Mutations in a nanobody modelled against an Aliarcobacter histidine kinase

The target was a histidine kinase from Aliarcobacter, possibly a single domain of it: MNKKVSTILGSFHENQYSQVILNLLTNAKDVLVLRNIDNPSIKIVLDTKKDRSIVYISDNGGGIEEDKKDLIFEPYFTTKQKGSGIGLYMSKMIIEKHFKGKIEVENTKVGATFIVYS

The starting binder was a nanobody, numbered sequentially like the target: QVQLVESGGGLVQPGGSLRLSCAASGSTFSIHIMGWYRQAPGEQRESVASMFRSGITDYADSVKGRFTISRDNAKNTVALQMNSLKPEDTAVYYCHAVVLDGVDILDYWGQGTQVTVSS

Predicted complex (target, then binder):
Amino acid sequence: MNKKVSTILGSFHENQYSQVILNLLTNAKDVLVLRNIDNPSIKIVLDTKKDRSIVYISDNGGGIEEDKKDLIFEPYFTTKQKGSGIGLYMSKMIIEKHFKGKIEVENTKVGATFIVYS
Amino acid sequence: QVQLVESGGGLVQPGGSLRLSCAASGSTFSIHIMGWYRQAPGEQRESVASMFRSGITDYADSVKGRFTISRDNAKNTVALQMNSLKPEDTAVYYCHAVVLDGVDILDYWGQGTQVTVSS
Repeated sequence: MNKKVSTILGSFHENQYSQVILNLLTNAKDVLVLRNIDNPSIKIVLDTKKDRSIVYISDNGGGIEEDKKDLIFEPYFTTKQKGSGIGLYMSKMIIEKHFKGKIEVENTKVGATFIVYS
Repeated sequence: QVQLVESGGGLVQPGGSLRLSCAASGSTFSIHIMGWYRQAPGEQRESVASMFRSGITDYADSVKGRFTISRDNAKNTVALQMNSLKPEDTAVYYCHAVVLDGVDILDYWGQGTQVTVSS
């Protein structure tokens, strides 16, 4: 009984977490393709601080306009630019409501880094 | 190429207070995390407190309620207010920063400042 419960919970969390990571990777790939980036790059870094895991997904796709950084996680924002636009919104809902974590984005000199805390 | 400069260490009696400060200079475009680690003789360096650019904080269990981290994102400074100090807090305290540099995540460290709590 106890082994089955632990296995089920582990699989549930991994599937939803993996969905978020895939959505963020697809978002980065779509930006790199849309903007015709020379030598496109996406890097994933996993780190662990004592009480949380942190995933960084960085691209060299030119970043996000400062006035849009608060908007990219809203429903339907990126419908024309990045498919349906639901991926980033759903990713935020999964991370913040289900995992009690946070999803953020920061610009760098060459692109954007999405940060997932869970 | 970020440089971290610490100040505020010293000798204090148990129950006393100290405030550590750290300023980052150089390529400070995107400093994601600033914080403090400490290392006592013969021990491994351990995280004490950290603050994300967004304001999220993490504290070691041993310092919760006694230490408070604060950060000024515009000036790229971080401070650690240490109250109710104990002999067990004696260590070299290091400023630490995590910088988003292109697609790379880089760690930078200060030179360390000694905090000694002795009766």

All structures and changes in binding were computational predictions rather than laboratory measurements.

When I56→R was modelled in the binder's CDR2, the complex was destabilized. The isoleucine had packed against the target's K102 and Y117, whereas the mutant could not be placed with confidence. Arginine may have brought an unwelcome positive charge close to that lysine. The starting design remained the baseline.

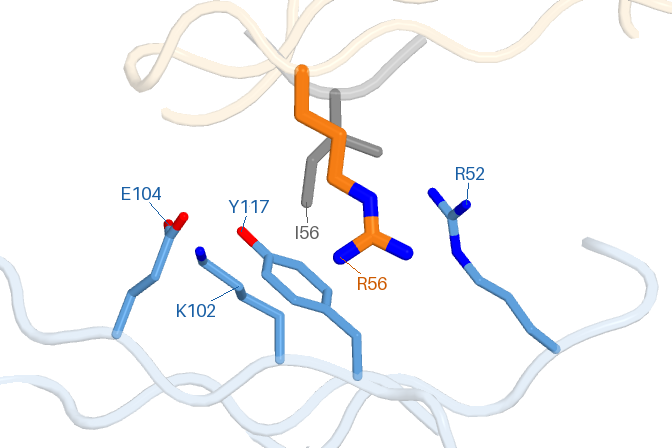
I56→R beside target R52, K102, E104 and Y117, with the old side chain gray, the new one orange and target residues blue. These views use one predicted model apiece and draw its polar contacts as dashes; the text counts only contacts that most of the models share.

The mutant combining S30→Y, T57→Q and I105→Y, set against the baseline, was predicted to be a much weaker binder. In CDR1, S30 had hydrogen-bonded to target E106; T57 had only grazed target R52; and I105, in CDR3, had rested on target V45 and Y56. No reliable pose emerged. Either tyrosine may have been too bulky, but their effects could not be separated.

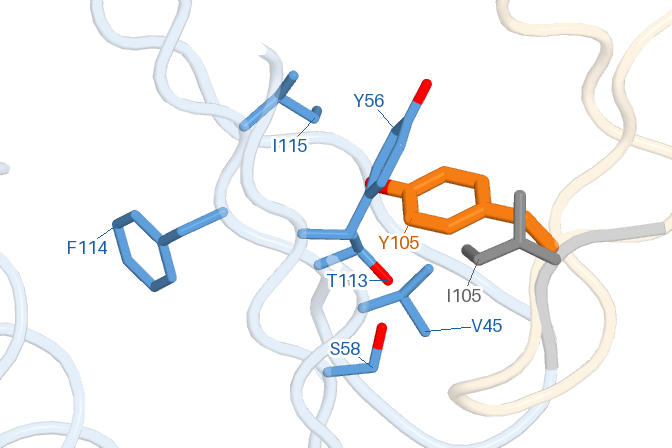
I105→Y laid onto the baseline pose, near target V45, Y56, S58 and I115.

For S30→D alone, the prediction was poorer binding, and the binder's position became uncertain. Aspartate put a negative charge where serine had hydrogen-bonded to target E106, so repulsion was a plausible cause.

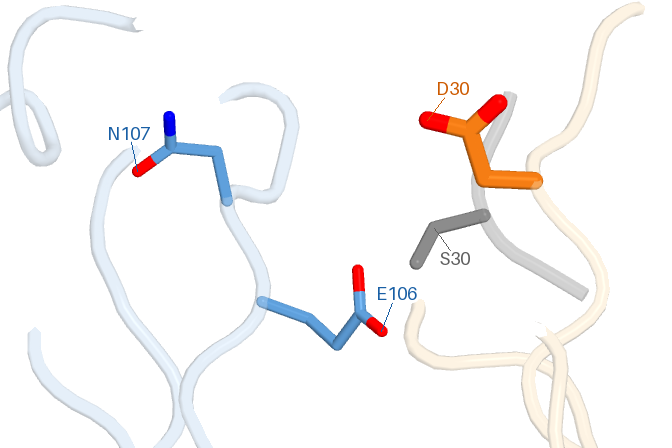
S30→D beside target E106 and N107.

As for F29→L, S30→A and G102→K together, predicted binding suffered greatly. The binder's F29 had lain against the target's T108 and K109, and its G102 had skimmed target S58, T108, V110 and T113. The mutant, which had no dependable pose, lacked both the aromatic ring and the hydroxyl that bonded to target E106, and carried a long side chain where space may have been tight.

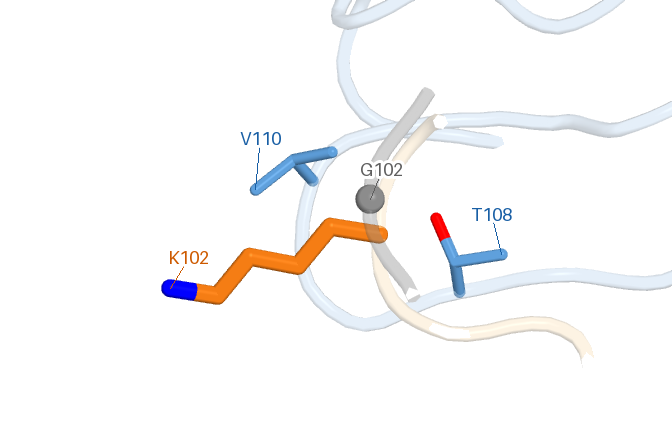
G102→K beside target T108 and V110.

If S30→K was introduced, the binder was expected to bind worse. Although opposite in charge to target E106, the lysine made no lasting contact. The binder's F29 also left target T108, and its H32 lost hydrogen bonds to target Y56 and E106. A complementary charge was evidently not sufficient here.

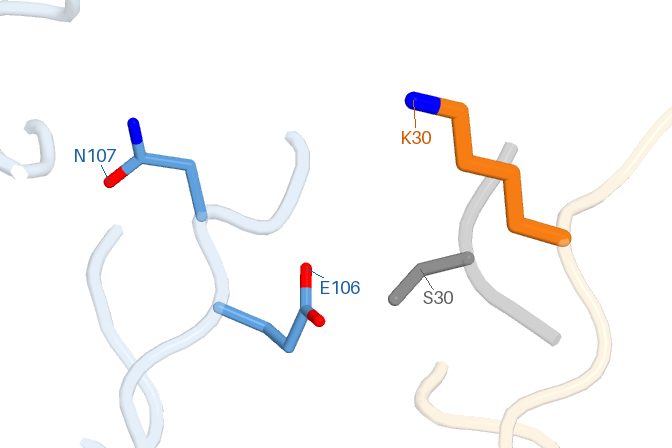
S30→K beside target E106 and N107.

When D58→W was modelled in CDR2, the complex was strongly destabilized, and no trustworthy arrangement was found. The aspartate had formed a salt bridge with target R52, which a large, neutral indole could not reproduce.

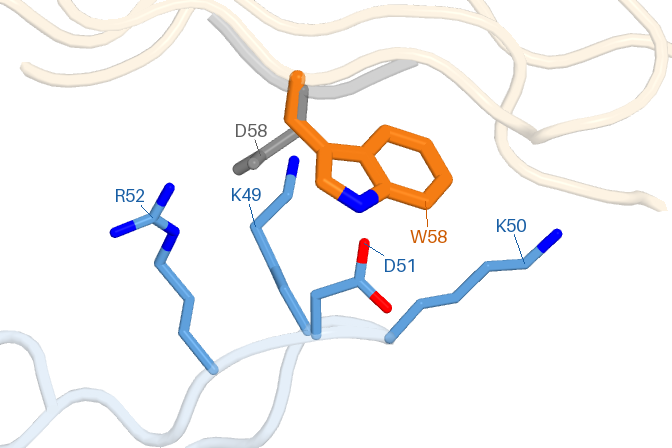
D58→W laid onto the baseline pose, near target K49, K50, D51 and R52.

Compared with the baseline, the mutant carrying F52→V, R53→I and L100→P was a far weaker predicted binder. Binder F52 had covered target I54 and Y117, R53 had lightly touched target E106, and L100 had packed against target Y56, E106 and T113. Lost packing, lost charge or a proline-distorted CDR3 could each have contributed to its unresolved pose.

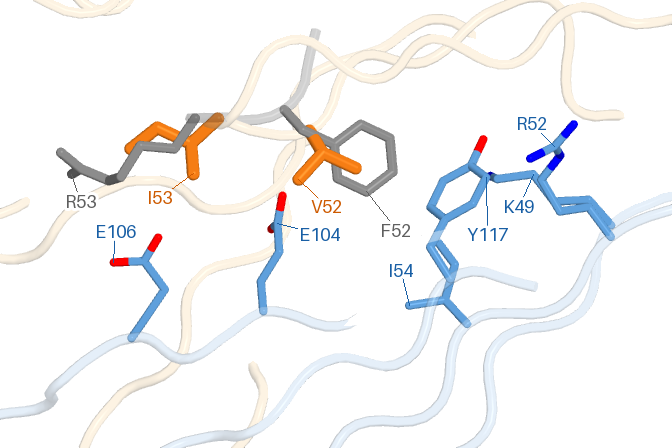
F52→V and R53→I among target K49, R52, I54, E104, E106 and Y117.

With S30→D, D58→E and V103→G, the prediction was much worse binding, again without a credible pose. Besides repeating the acid near target E106, this mutant lengthened the partner of target R52 and removed a CDR3 side chain that had rested on target K43, S58 and D59. The individual costs were unknown.

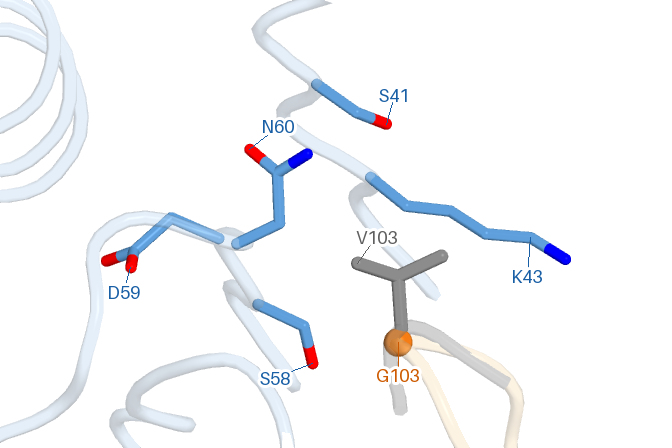
V103→G laid onto the baseline pose, near target S41, K43, S58, D59 and N60.

In the case of S54→N, T57→Q and V103→I, predicted binding improved. Asparagine kept the serine's hydrogen bond to target E104, packed against that residue and also bonded to target Y117. Isoleucine retained the valine's contacts and extended to target N60, while Q57 still only grazed target R52. Elsewhere, binder H32 exchanged its hydrogen bond to target E106 for one to Y117, and framework D61 formed a salt bridge with target K50. The slightly longer side chains at 54 and 103 may have supplied useful reach, although neither was tested alone. All three mutations entered the new baseline.

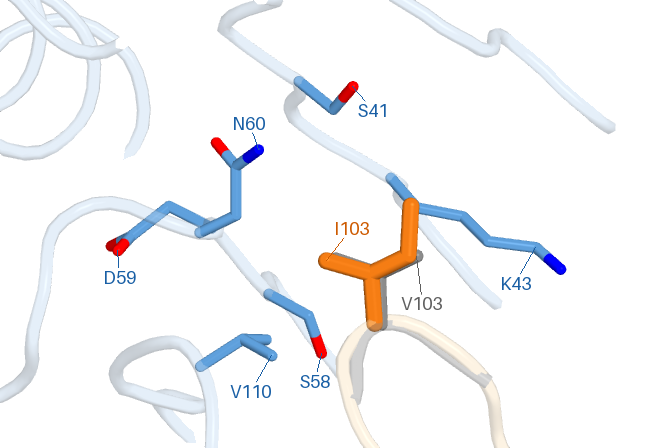
V103→I beside target S41, K43, S58, D59, N60 and V110.

If D58→W was made in this new background, the binder was expected to bind far worse. Tryptophan packed against target K50, as the aspartate had, but gave up the salt bridge to target R52. The binder also lost the pairing of D61 with target K50, the bond from H32 to target Y117 and the packing of I33 against target K49. Surface contact apparently could not replace the acid beside these basic residues.

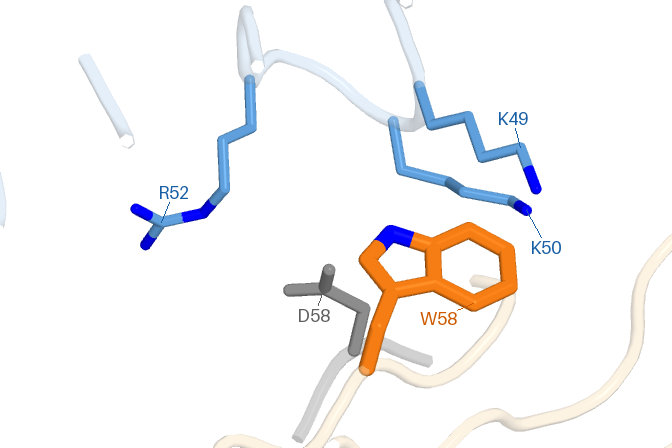
D58→W beside target K49, K50 and R52.

When F29→S, S30→D and N54→S were modelled together, the complex was greatly destabilized and the binder shifted. F29 had packed along target N107, T108 and K109, and S30 had brushed N107; neither replacement held a contact. S54 bonded to target E104 but no longer to Y117. Binder H32 and I33 lost packing, and binder D107 approached the similarly charged target D47. Although binder I56 gained contact with target K102, the hold of CDR1 seemed to have loosened.

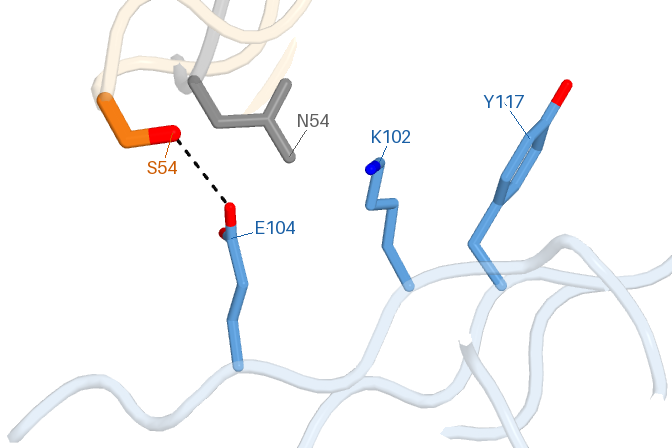
N54→S beside target K102, E104 and Y117.

Relative to the baseline, the mutant with I33→M, F52→L and G102→D was predicted to be a much weaker binder, and its placement was uncertain. Binder I33 had packed against target K49, and F52 against target R52, I54 and Y117. Losing the ring may have left that patch poorly covered, while aspartate may have crowded the target's T108 and V110.

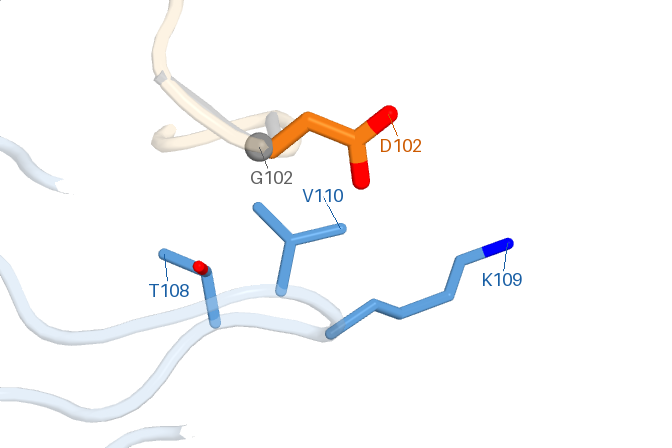
G102→D beside target T108, K109 and V110.

For N54→I, G102→W and I105→Q, the prediction was also far poorer binding, with no convincing pose. Isoleucine could not supply the asparagine's hydrogen bonds to target E104 and Y117, tryptophan added bulk where glycine had skimmed the surface, and glutamine placed a polar group at the contact with target V45 and Y56. Any of these could have been responsible.

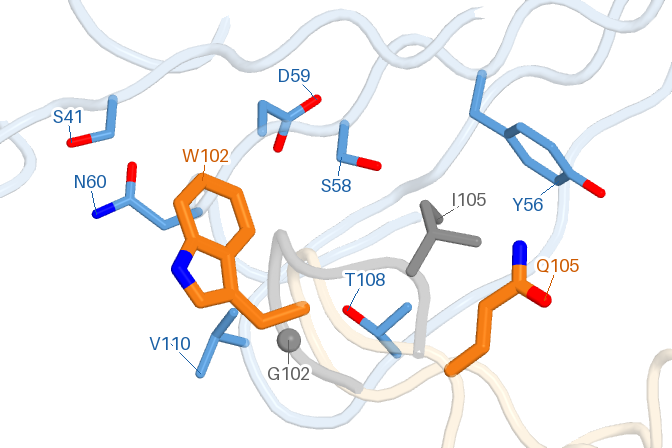
G102→W and I105→Q among target S41, Y56, S58, D59, N60, T108 and V110.

As for I105→V alone, predicted binding improved. Valine packed against target V45 and Y56 just as isoleucine had, while binder F29 lost its packing on target T108 and K109. These contacts did not explain the gain, though the smaller side chain may have fitted more easily. This mutant became the baseline.

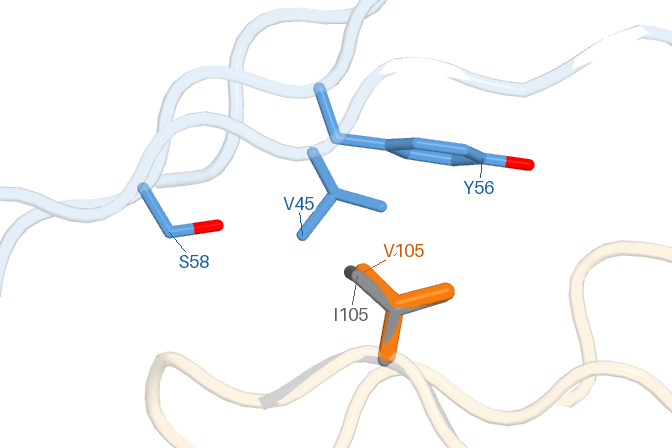
I105→V beside target V45, Y56 and S58.

If S30→R, I33→Y and F52→S were added, the binder was expected to bind better. Where S30 no longer had a steady partner, arginine packed against target E106, formed a salt bridge with it and hydrogen-bonded to the backbone of target N107, despite lying near the positive target K69. Its guanidinium group may have allowed bonding that lysine had not achieved. Y33 kept the contact with target K49 and spread onto target I54 and Y117, which F52 had covered, while S52 scarcely reached Y117. The aromatic role thus appeared to pass from position 52 to 33.

Binder F29 also regained target T108 and K109, and N54 bonded to target E106 in place of Y117. Binder H32 lost its packing on target Y117, and the G102 backbone lost a hydrogen bond to target T108. The three mutations were carried forward together, with the credit undivided.

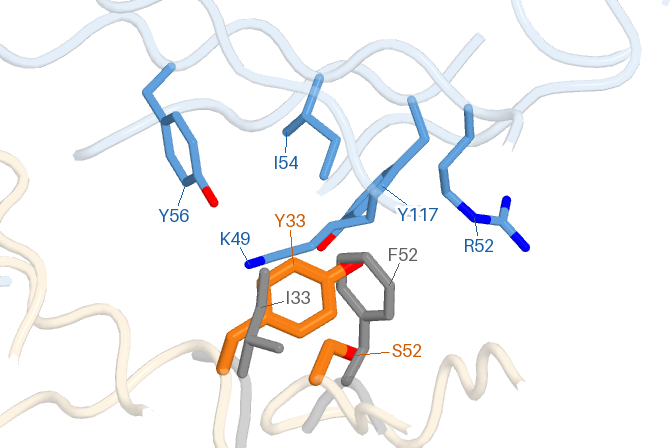
I33→Y and F52→S among target K49, R52, I54, Y56 and Y117.

When F29→W, S52→D and D58→N were modelled, the complex was severely destabilized and could not be reliably posed. The mutations enlarged the ring lying on target T108 and K109, put a charge near target Y117 and neutralized the partner of target R52. The last echoed the earlier losses at position 58, but was not isolated. The baseline was retained.

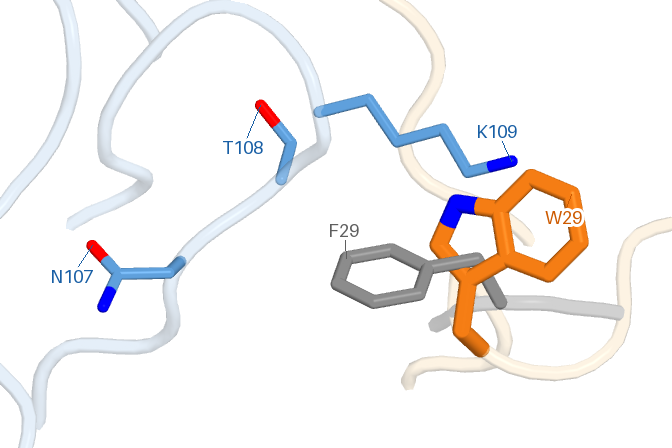
F29→W laid onto the baseline pose, near target N107, T108 and K109.

The best design therefore carried S30→R, I33→Y, F52→S, S54→N, T57→Q, V103→I and I105→V. It had a confidently modelled interface and was predicted to bind far better than the starting nanobody: QVQLVESGGGLVQPGGSLRLSCAASGSTFRIHYMGWYRQAPGEQRESVASMSRNGIQDYADSVKGRFTISRDNAKNTVALQMNSLKPEDTAVYYCHAVVLDGIDVLDYWGQGTQVTVSS

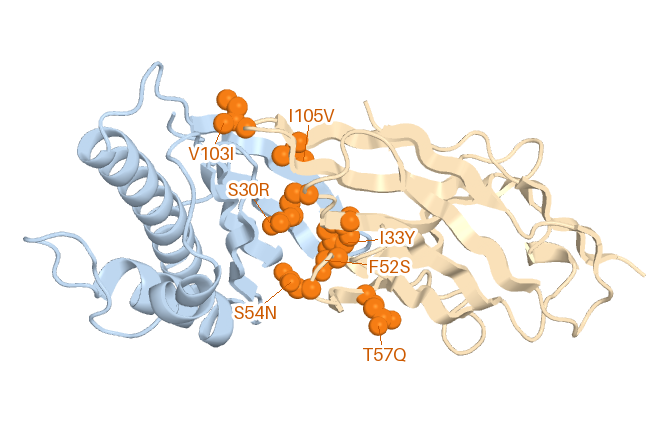
The whole final complex, with the target pale blue, the binder pale orange and side chains that differ from the start as orange spheres.

Overall, the predictions favored a binder that covered the exposed face of the target's strands and matched the surrounding charges. Binder H32, Y33, I56, L100 and V105 covered a patch including target V45, I54, Y56, I115 and Y117, while F29 and I103 packed against the flanking loops. Valine was preferred to isoleucine at 105, and the ring at 52 was given up successfully only when one appeared at 33. Binder R30, R53 and N54 offered positive charge or hydrogen bonds to target E106, with N54 also engaging E104. Acids at binder 58, 61 and 104 paired with target R52, K50 and K43, respectively.

The predictions disfavored arginine at binder position 56, aspartate or lysine at 30, and tryptophan in place of D58. They also leaned toward keeping F29, L100 and G102 and avoiding tyrosine or glutamine at 105, although that evidence came only from combined mutations.